# Editing a minibinder against a TusA family sulfurtransferase

The target is a sulfurtransferase TusA family protein from an Actinomycetota bacterium.

Target sequence: MSQSSEAEEVVIDARGLVCPHPVIALAQAANRAEPGSRLVLLADDPVATTDVPAWCRMREAQLLEVDRRPDHWRFVVSTTRPEGR

Starting binder: GEDDSDDDDIIDLIRFARILLERFEEFIKNGGDSDDTRRIIRYYGRQLEELLKVIKEKIKKKQ

The two are predicted to dock like this:
């Protein structure tokens, strides 16, 4: 497959779901994505603003962006940590 | 991809369940005696139940 080794963006639309389902979807996508991919989670349950950062800390993933949109939150996560910290 | 992703899913979700239990415990210890507190407690309980169901389903699929 000539899909480049460049970072990919995977969108996980979890709007309409209540926690813990947005984080479940994020975890499943994180474990299946190519290394270095960016995962974009869309969630409208406000508990996600606490659960997603907690999951990222637990997984040692980078929470790159947290954006408030008019009717949801958008989280940008990278699951590949730089080696050597 | 490889099927090892299901193992990673299970591990991640178990670890996350521990985080939810810690938050649930803190809320119980610090919560008031209002009707809102009882609603929140039932909400966290259902969240934990749903998460455990997903974990159990993934474990069954590995067998």
């Amino acid at each position: 497959m000539s899909q480049s080794s460049e970072a990919e963006e995977v969108v996980i639309d979890a709007r309409g779901l209540v926690c813990p389902h947005p984080v479940i979807a994020l975890a499943q996508a994180a474990n299946r994505a190519e290394p270095g991919s960016r995962l974009v989670l869309l969630a409208d349950d406000p508990v996600a603003t606490t659960d997603v950062p907690a999951w990222c800390r637990m997984r040692e993933a980078q929470l790159l962006e947290v954006d408030r949109r008019p009717d949801h939150w958008r989280f940008v996560v990278s699951t590949t940590r730089p080696e050597g910290r | 991809g490889e099927d090892d992703s299901d193992d990673d899913d299970i591990i991640d979700l178990i670890r996350f369940a521990r985080i939810l239990l810690e938050r649930f415990e803190e809320f119980i210890k610090n919560g008031g005696d209002s009707d809102d507190t009882r609603r929140i407690i039932r909400y966290y309980g259902r969240q934990l139940e749903e998460l455990l169901k997903v974990i159990k389903e993934k474990i069954k699929k590995k067998q």

All structures and effects on binding here are computed predictions, not measurements.

## 1. D6→L + D8→Y + E50→D

Binder D6 forms a salt bridge with target R32, D8 rests on target N31, and E50 lies against target P20 and H21, hydrogen-bonding to the latter. Is predicted binding lower or higher after these edits?

Much lower, with no reliable placement of the binder. Removing a charge pair or shortening the reach toward H21 could be costly, but the edits cannot be separated.

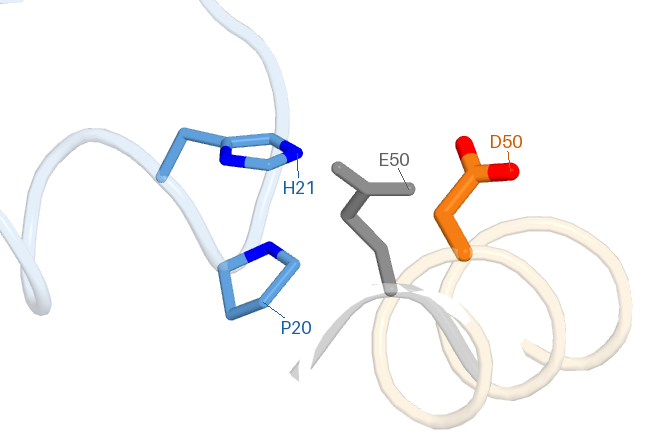
E50→D beside target P20 and H21, with the old side chain gray, the new one orange and target residues blue. Dashes in these pictures mark polar contacts in a single prediction; the text goes by what most predictions agree on, which may be fewer bonds.

## 2. D8→E + R15→S + F16→E

Binder D8 touches target N31, R15 leans on target M58, and F16 sits among target V23, D51 and W55. Is this mutant predicted to bind more tightly than the parent sequence?

No, far more weakly, and its position becomes uncertain. A carboxylate replacing a ring beside nonpolar groups and acidic D51 is a plausible cause, though not an isolated one.

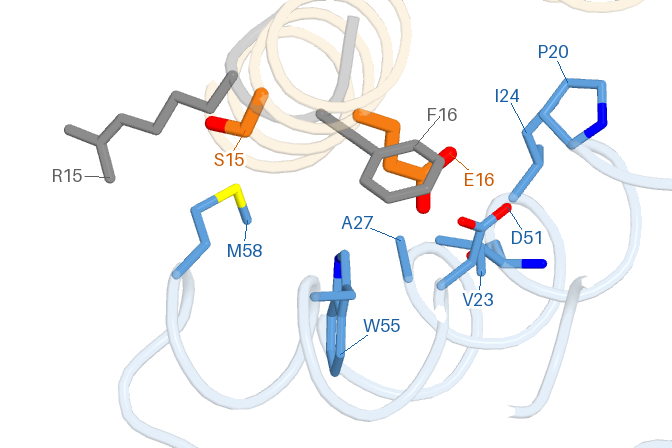
F16→E and R15→S, laid onto the parent's pose, near target V23, D51, W55 and M58.

## 3. I19→V

Binder I19, in the first helix, contacts target M58. Is trimming it a predicted gain, loss or wash?

A gain, and this becomes the parent sequence. Valine keeps the M58 contact with one carbon fewer. Elsewhere, binder R23 loses its salt bridge to target D51 and binder K58 leaves target Q28, so the contacts do not explain the improvement.

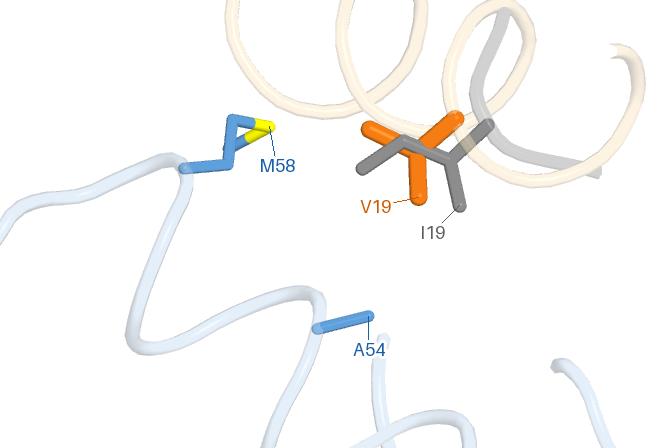
I19→V beside target A54 and M58.

## 4. R23→T

Binder R23 now lies near another positive residue, target R57. Is threonine predicted to strengthen or weaken binding?

To weaken it. T23 makes no lasting contact, although binder V19 picks up target A54. Arginine's ability to reach target D51, seen in the starting design, may be worth more than relief from repulsion.

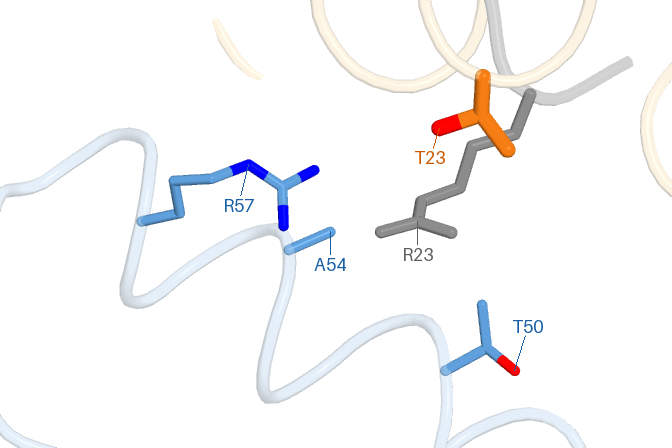
R23→T near target T50, A54 and R57.

## 5. R15→I

Binder R15 lies against target M58. Does isoleucine lower or raise the modelled affinity?

It lowers it sharply, leaving no dependable binding arrangement. A nonpolar neighbor evidently does not make any nonpolar residue suitable. Arginine's long, flexible chain and polar tip may fit where a short branched one cannot.

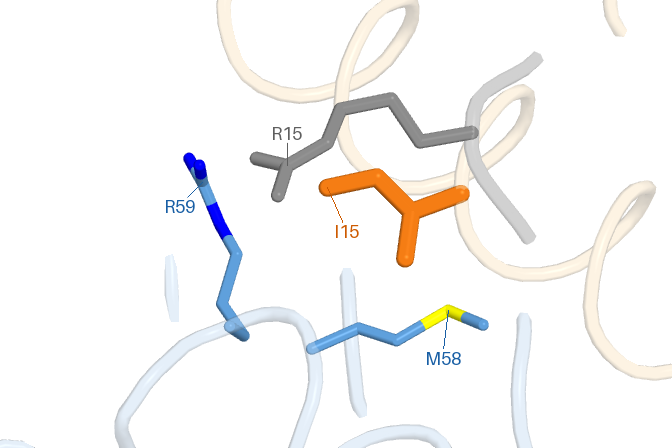
R15→I beside target M58 and R59.

## 6. Y43→R + Q47→E

In the binder's second helix, Y43 hydrogen-bonds to target D45 and touches target V47, while Q47 rests on target C19 and P20. Should we expect tighter binding than the parent sequence gives?

Yes, the prediction improves, and both edits carry forward. R43 forms a salt bridge with D45 and still touches V47. E47 keeps the C19 and P20 contacts, though close to the like charge of target D51, and binder R23 regains its bridge to D51. Better charge pairing may explain the gain, but neither edit is tested alone.

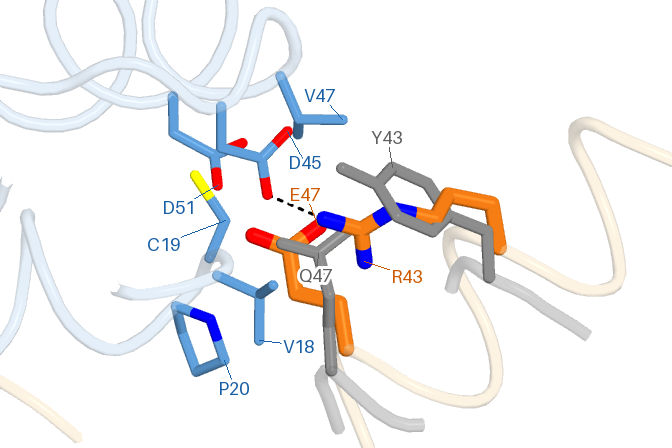
Q47→E and Y43→R near target C19, P20, D45, V47 and D51.

## 7. D8→A + L13→F + E25→L

Binder D8 touches target N31, L13 touches target I24, and E25 has no steady partner on the target. Do these edits add up to a computed gain, loss or wash?

A gain, and all three join the parent sequence. A8 still meets N31, F13 spreads across target I24, A27 and Q28, and L25 stays out of contact. Binder E2 also pairs with target R32 and binder D12 hydrogen-bonds to target W55, while binder K58 sits near the like-charged R32. The ring's wider coverage of the target helix is an appealing explanation, though the credit belongs to the set.

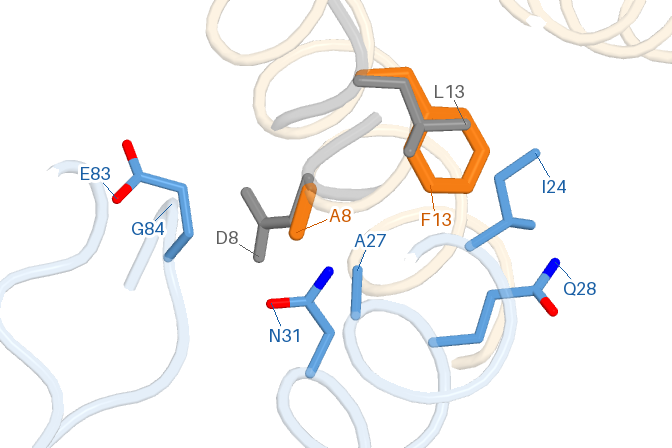
L13→F and D8→A against target I24, A27, Q28 and N31.

## 8. D9→S + I11→Y + D12→Q

Binder D9 touches target Q28, hydrogen-bonds to N31 and pairs with R32. Binder D12 contacts target W55 and pairs with R59, while I11 has no regular contact. Is this mutant predicted to strengthen or weaken binding?

To weaken it greatly, with no trustworthy docked structure. Serine and glutamine can hydrogen-bond but carry no charge, so losing two salt bridges is a likely cause. The added tyrosine cannot be ruled out.

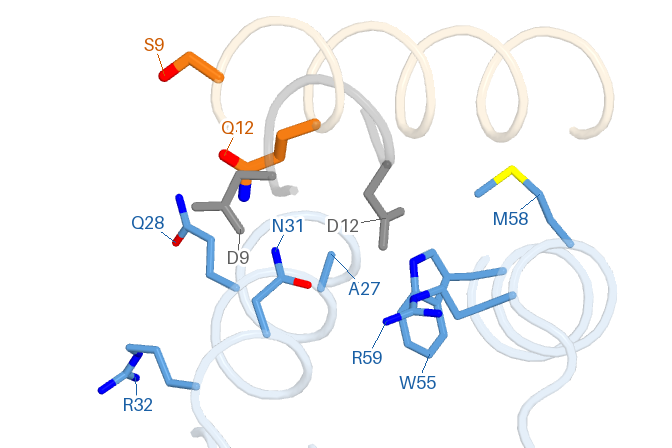
D12→Q and D9→S near target Q28, N31, R32, W55 and R59.

## 9. D7→I

Binder D7, early in the first helix, has no consistent target contact. Is predicted binding lower or higher with isoleucine?

Neither; it is essentially the same, and D7 stays. I7 also finds no partner, while binder D12 trades its contacts with target W55 for a hydrogen bond to target N31. This charge, unpaired with the target, seems dispensable.

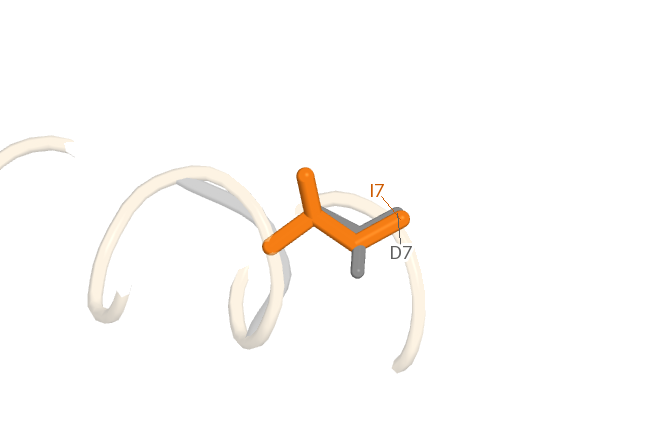
D7→I, with no target residue close enough to draw.

## 10. F24→L

Binder F24, in the first helix, makes no sustained contact with the target. Is the leucine mutant modelled as binding more tightly than the parent sequence?

Yes, and it becomes the new parent sequence. L24 makes no such contact either, so the interface offers no explanation. Altered packing within the binder is one possibility.

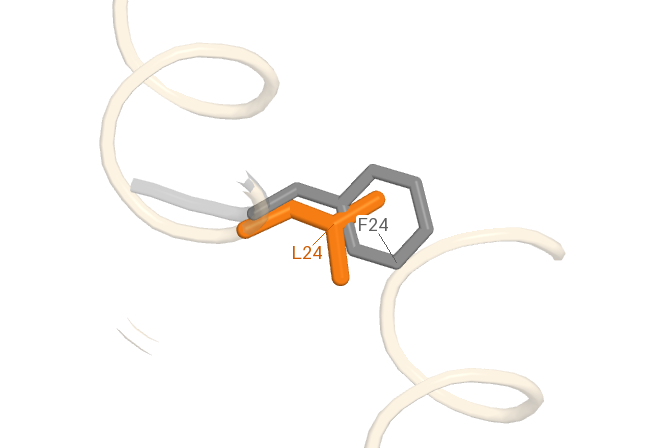
F24→L, with no target residue near enough to show.

## 11. D12→V + F13→V + R23→T

Binder D12 pairs with target R59, F13 covers target I24, A27 and Q28, and R23 bonds to target T50 and D51. Is the predicted result a gain, loss or wash?

A large loss, and the binder has no convincing placement. The edits remove two salt bridges and shrink a broad nonpolar contact. R23→T already hurts alone in an earlier parent, but each edit's share here is unknown.

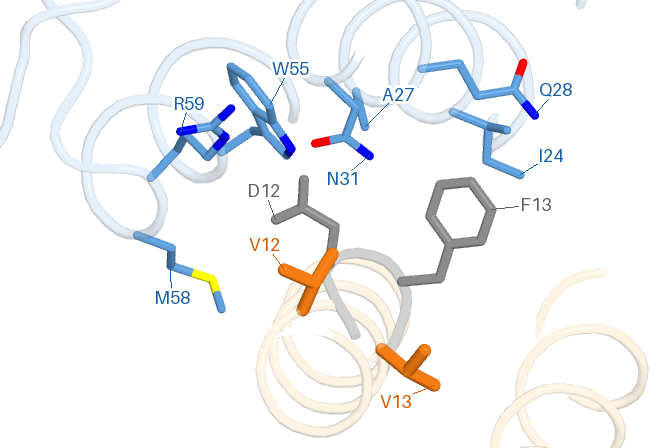
D12→V and F13→V near target I24, A27, Q28 and R59.

## 12. S5→L

Binder S5 rests against target R32. Is leucine predicted to strengthen or weaken binding?

Neither; binding is expected to stay about the same, and S5 remains. L5 touches the same arginine and finds no new partner, suggesting that extra bulk buys little here.

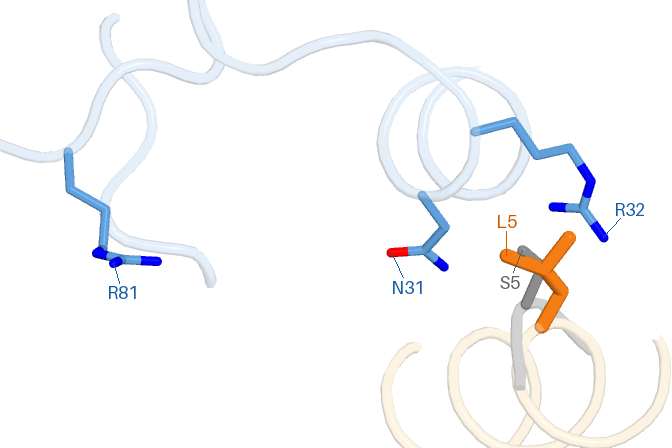
S5→L near target N31, R32 and R81.

## 13. K62→A

Binder K62, at the end of the second helix, has no stable target contact. Is computed affinity lower or higher with alanine?

It is about the same, so the edit is not kept. A62 is likewise out of contact, and the lysine probably contributes little to recognition.

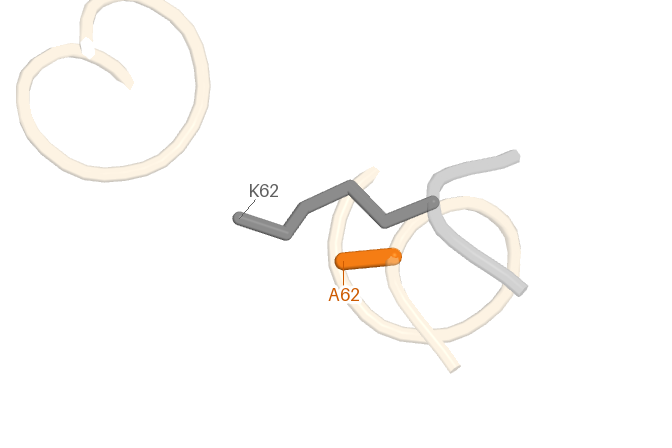
K62→A, with no target residue within drawing range.

## 14. K61→E

Neighboring binder K61 also lacks a regular target partner. Does reversing its charge give tighter predicted binding than the parent sequence?

No, it is essentially unchanged, and K61 stays. E61 gains no contact, so this helix tip appears indifferent to the sign of the charge.

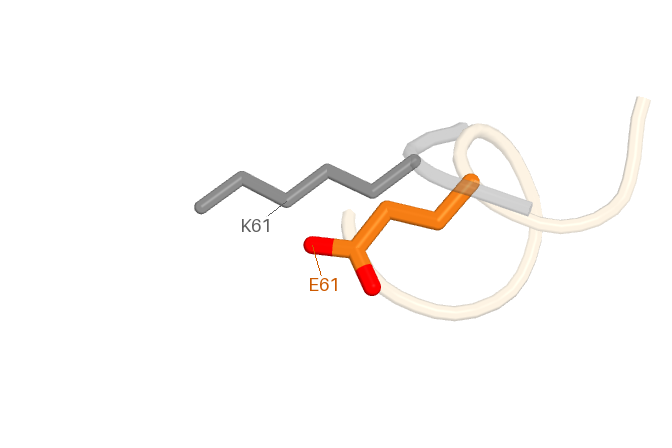
K61→E, with no target residue nearby to display.

## 15. D6→I + D36→E

Binder D6 forms a salt bridge with target R32, while D36, in the second helix, has no steady target contact. Is this a modelled gain, loss or wash?

A heavy loss, with no credible bound arrangement. D36→E is conservative, so suspicion falls on the lost bridge. Both mutants that make position 6 nonpolar fare badly, although neither changes it alone.

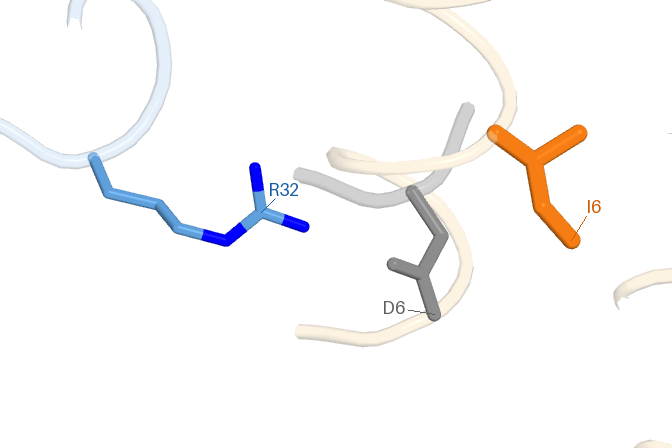
D6→I, laid onto the parent's pose, beside target R32.

## 16. D12→V

Binder D12 forms a salt bridge with target R59. Is valine alone predicted to strengthen or weaken binding?

To weaken it greatly. V12 touches target M58 and R59, and binder Y44 picks up target V47, but binder S5, A8 and D9 lose their packing against target R32, N31 and Q28, respectively. The charge pair may hold the start of the first helix in place, which nonpolar contact apparently cannot do.

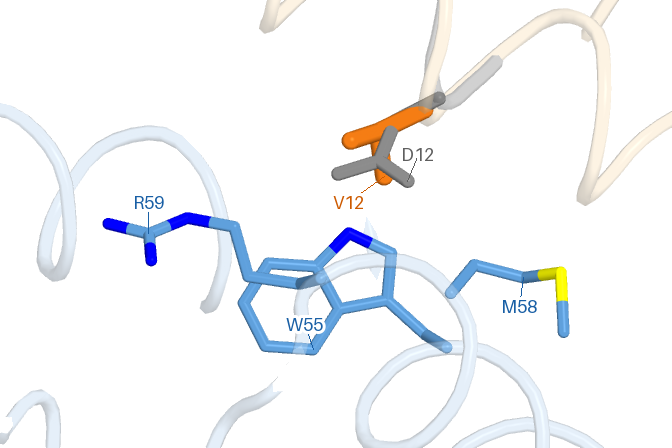
D12→V, with the old binder laid onto the new pose, near target W55, M58 and R59.

## What this target wants from a binder

The best design is mutant 10, carrying D8→A + L13→F + I19→V + F24→L + E25→L + Y43→R + Q47→E. Its interface is confidently modelled, and its predicted binding is far better than the starting binder's.

Final binder: GEDDSDDADIIDFIRFARVLLERLLEFIKNGGDSDDTRRIIRRYGRELEELLKVIKEKIKKKQ

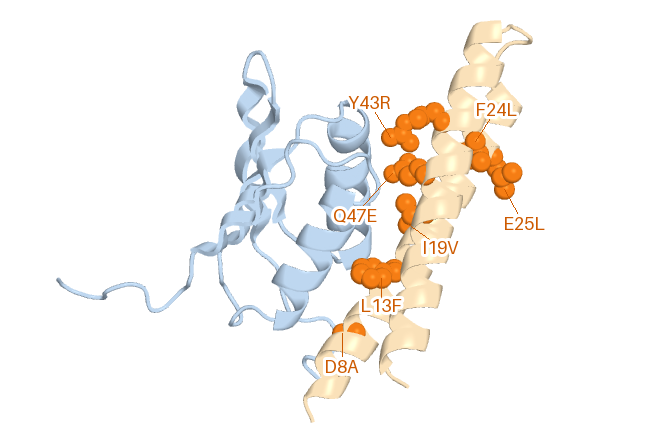
The final complex, with the target pale blue, the binder pale orange and side chains that differ from the start as orange spheres.

The predictions favor a nonpolar center. Binder F13 covers target I24, A27 and Q28, and binder F16 meets target V23, D51, A54, W55 and M58. Binder V19, preferred over isoleucine, adds contact with M58, while binder L51 and V54 back onto target I24.

Around that center, they favor complementary charges: acidic binder D6 and D9 for target R32, D12 for target R59, and arginines at binder 23 and 43 for target D51 and D45. Binder R15 lies along target M58 and hydrogen-bonds to its backbone, while binder E47 and E50 cover the target's C19 to H21 stretch. Single edits support D12, R15 and R23 directly; the other charged and aromatic preferences rest on combined edits or contacts.

The predictions argue against replacing those three residues with short branched side chains and, less certainly, against neutralizing D6 or D9 or putting an acid at 16. The edits tried at binder 5, 7, 61 and 62 make little difference, whereas leucine at 24 is favored despite lying outside the interface.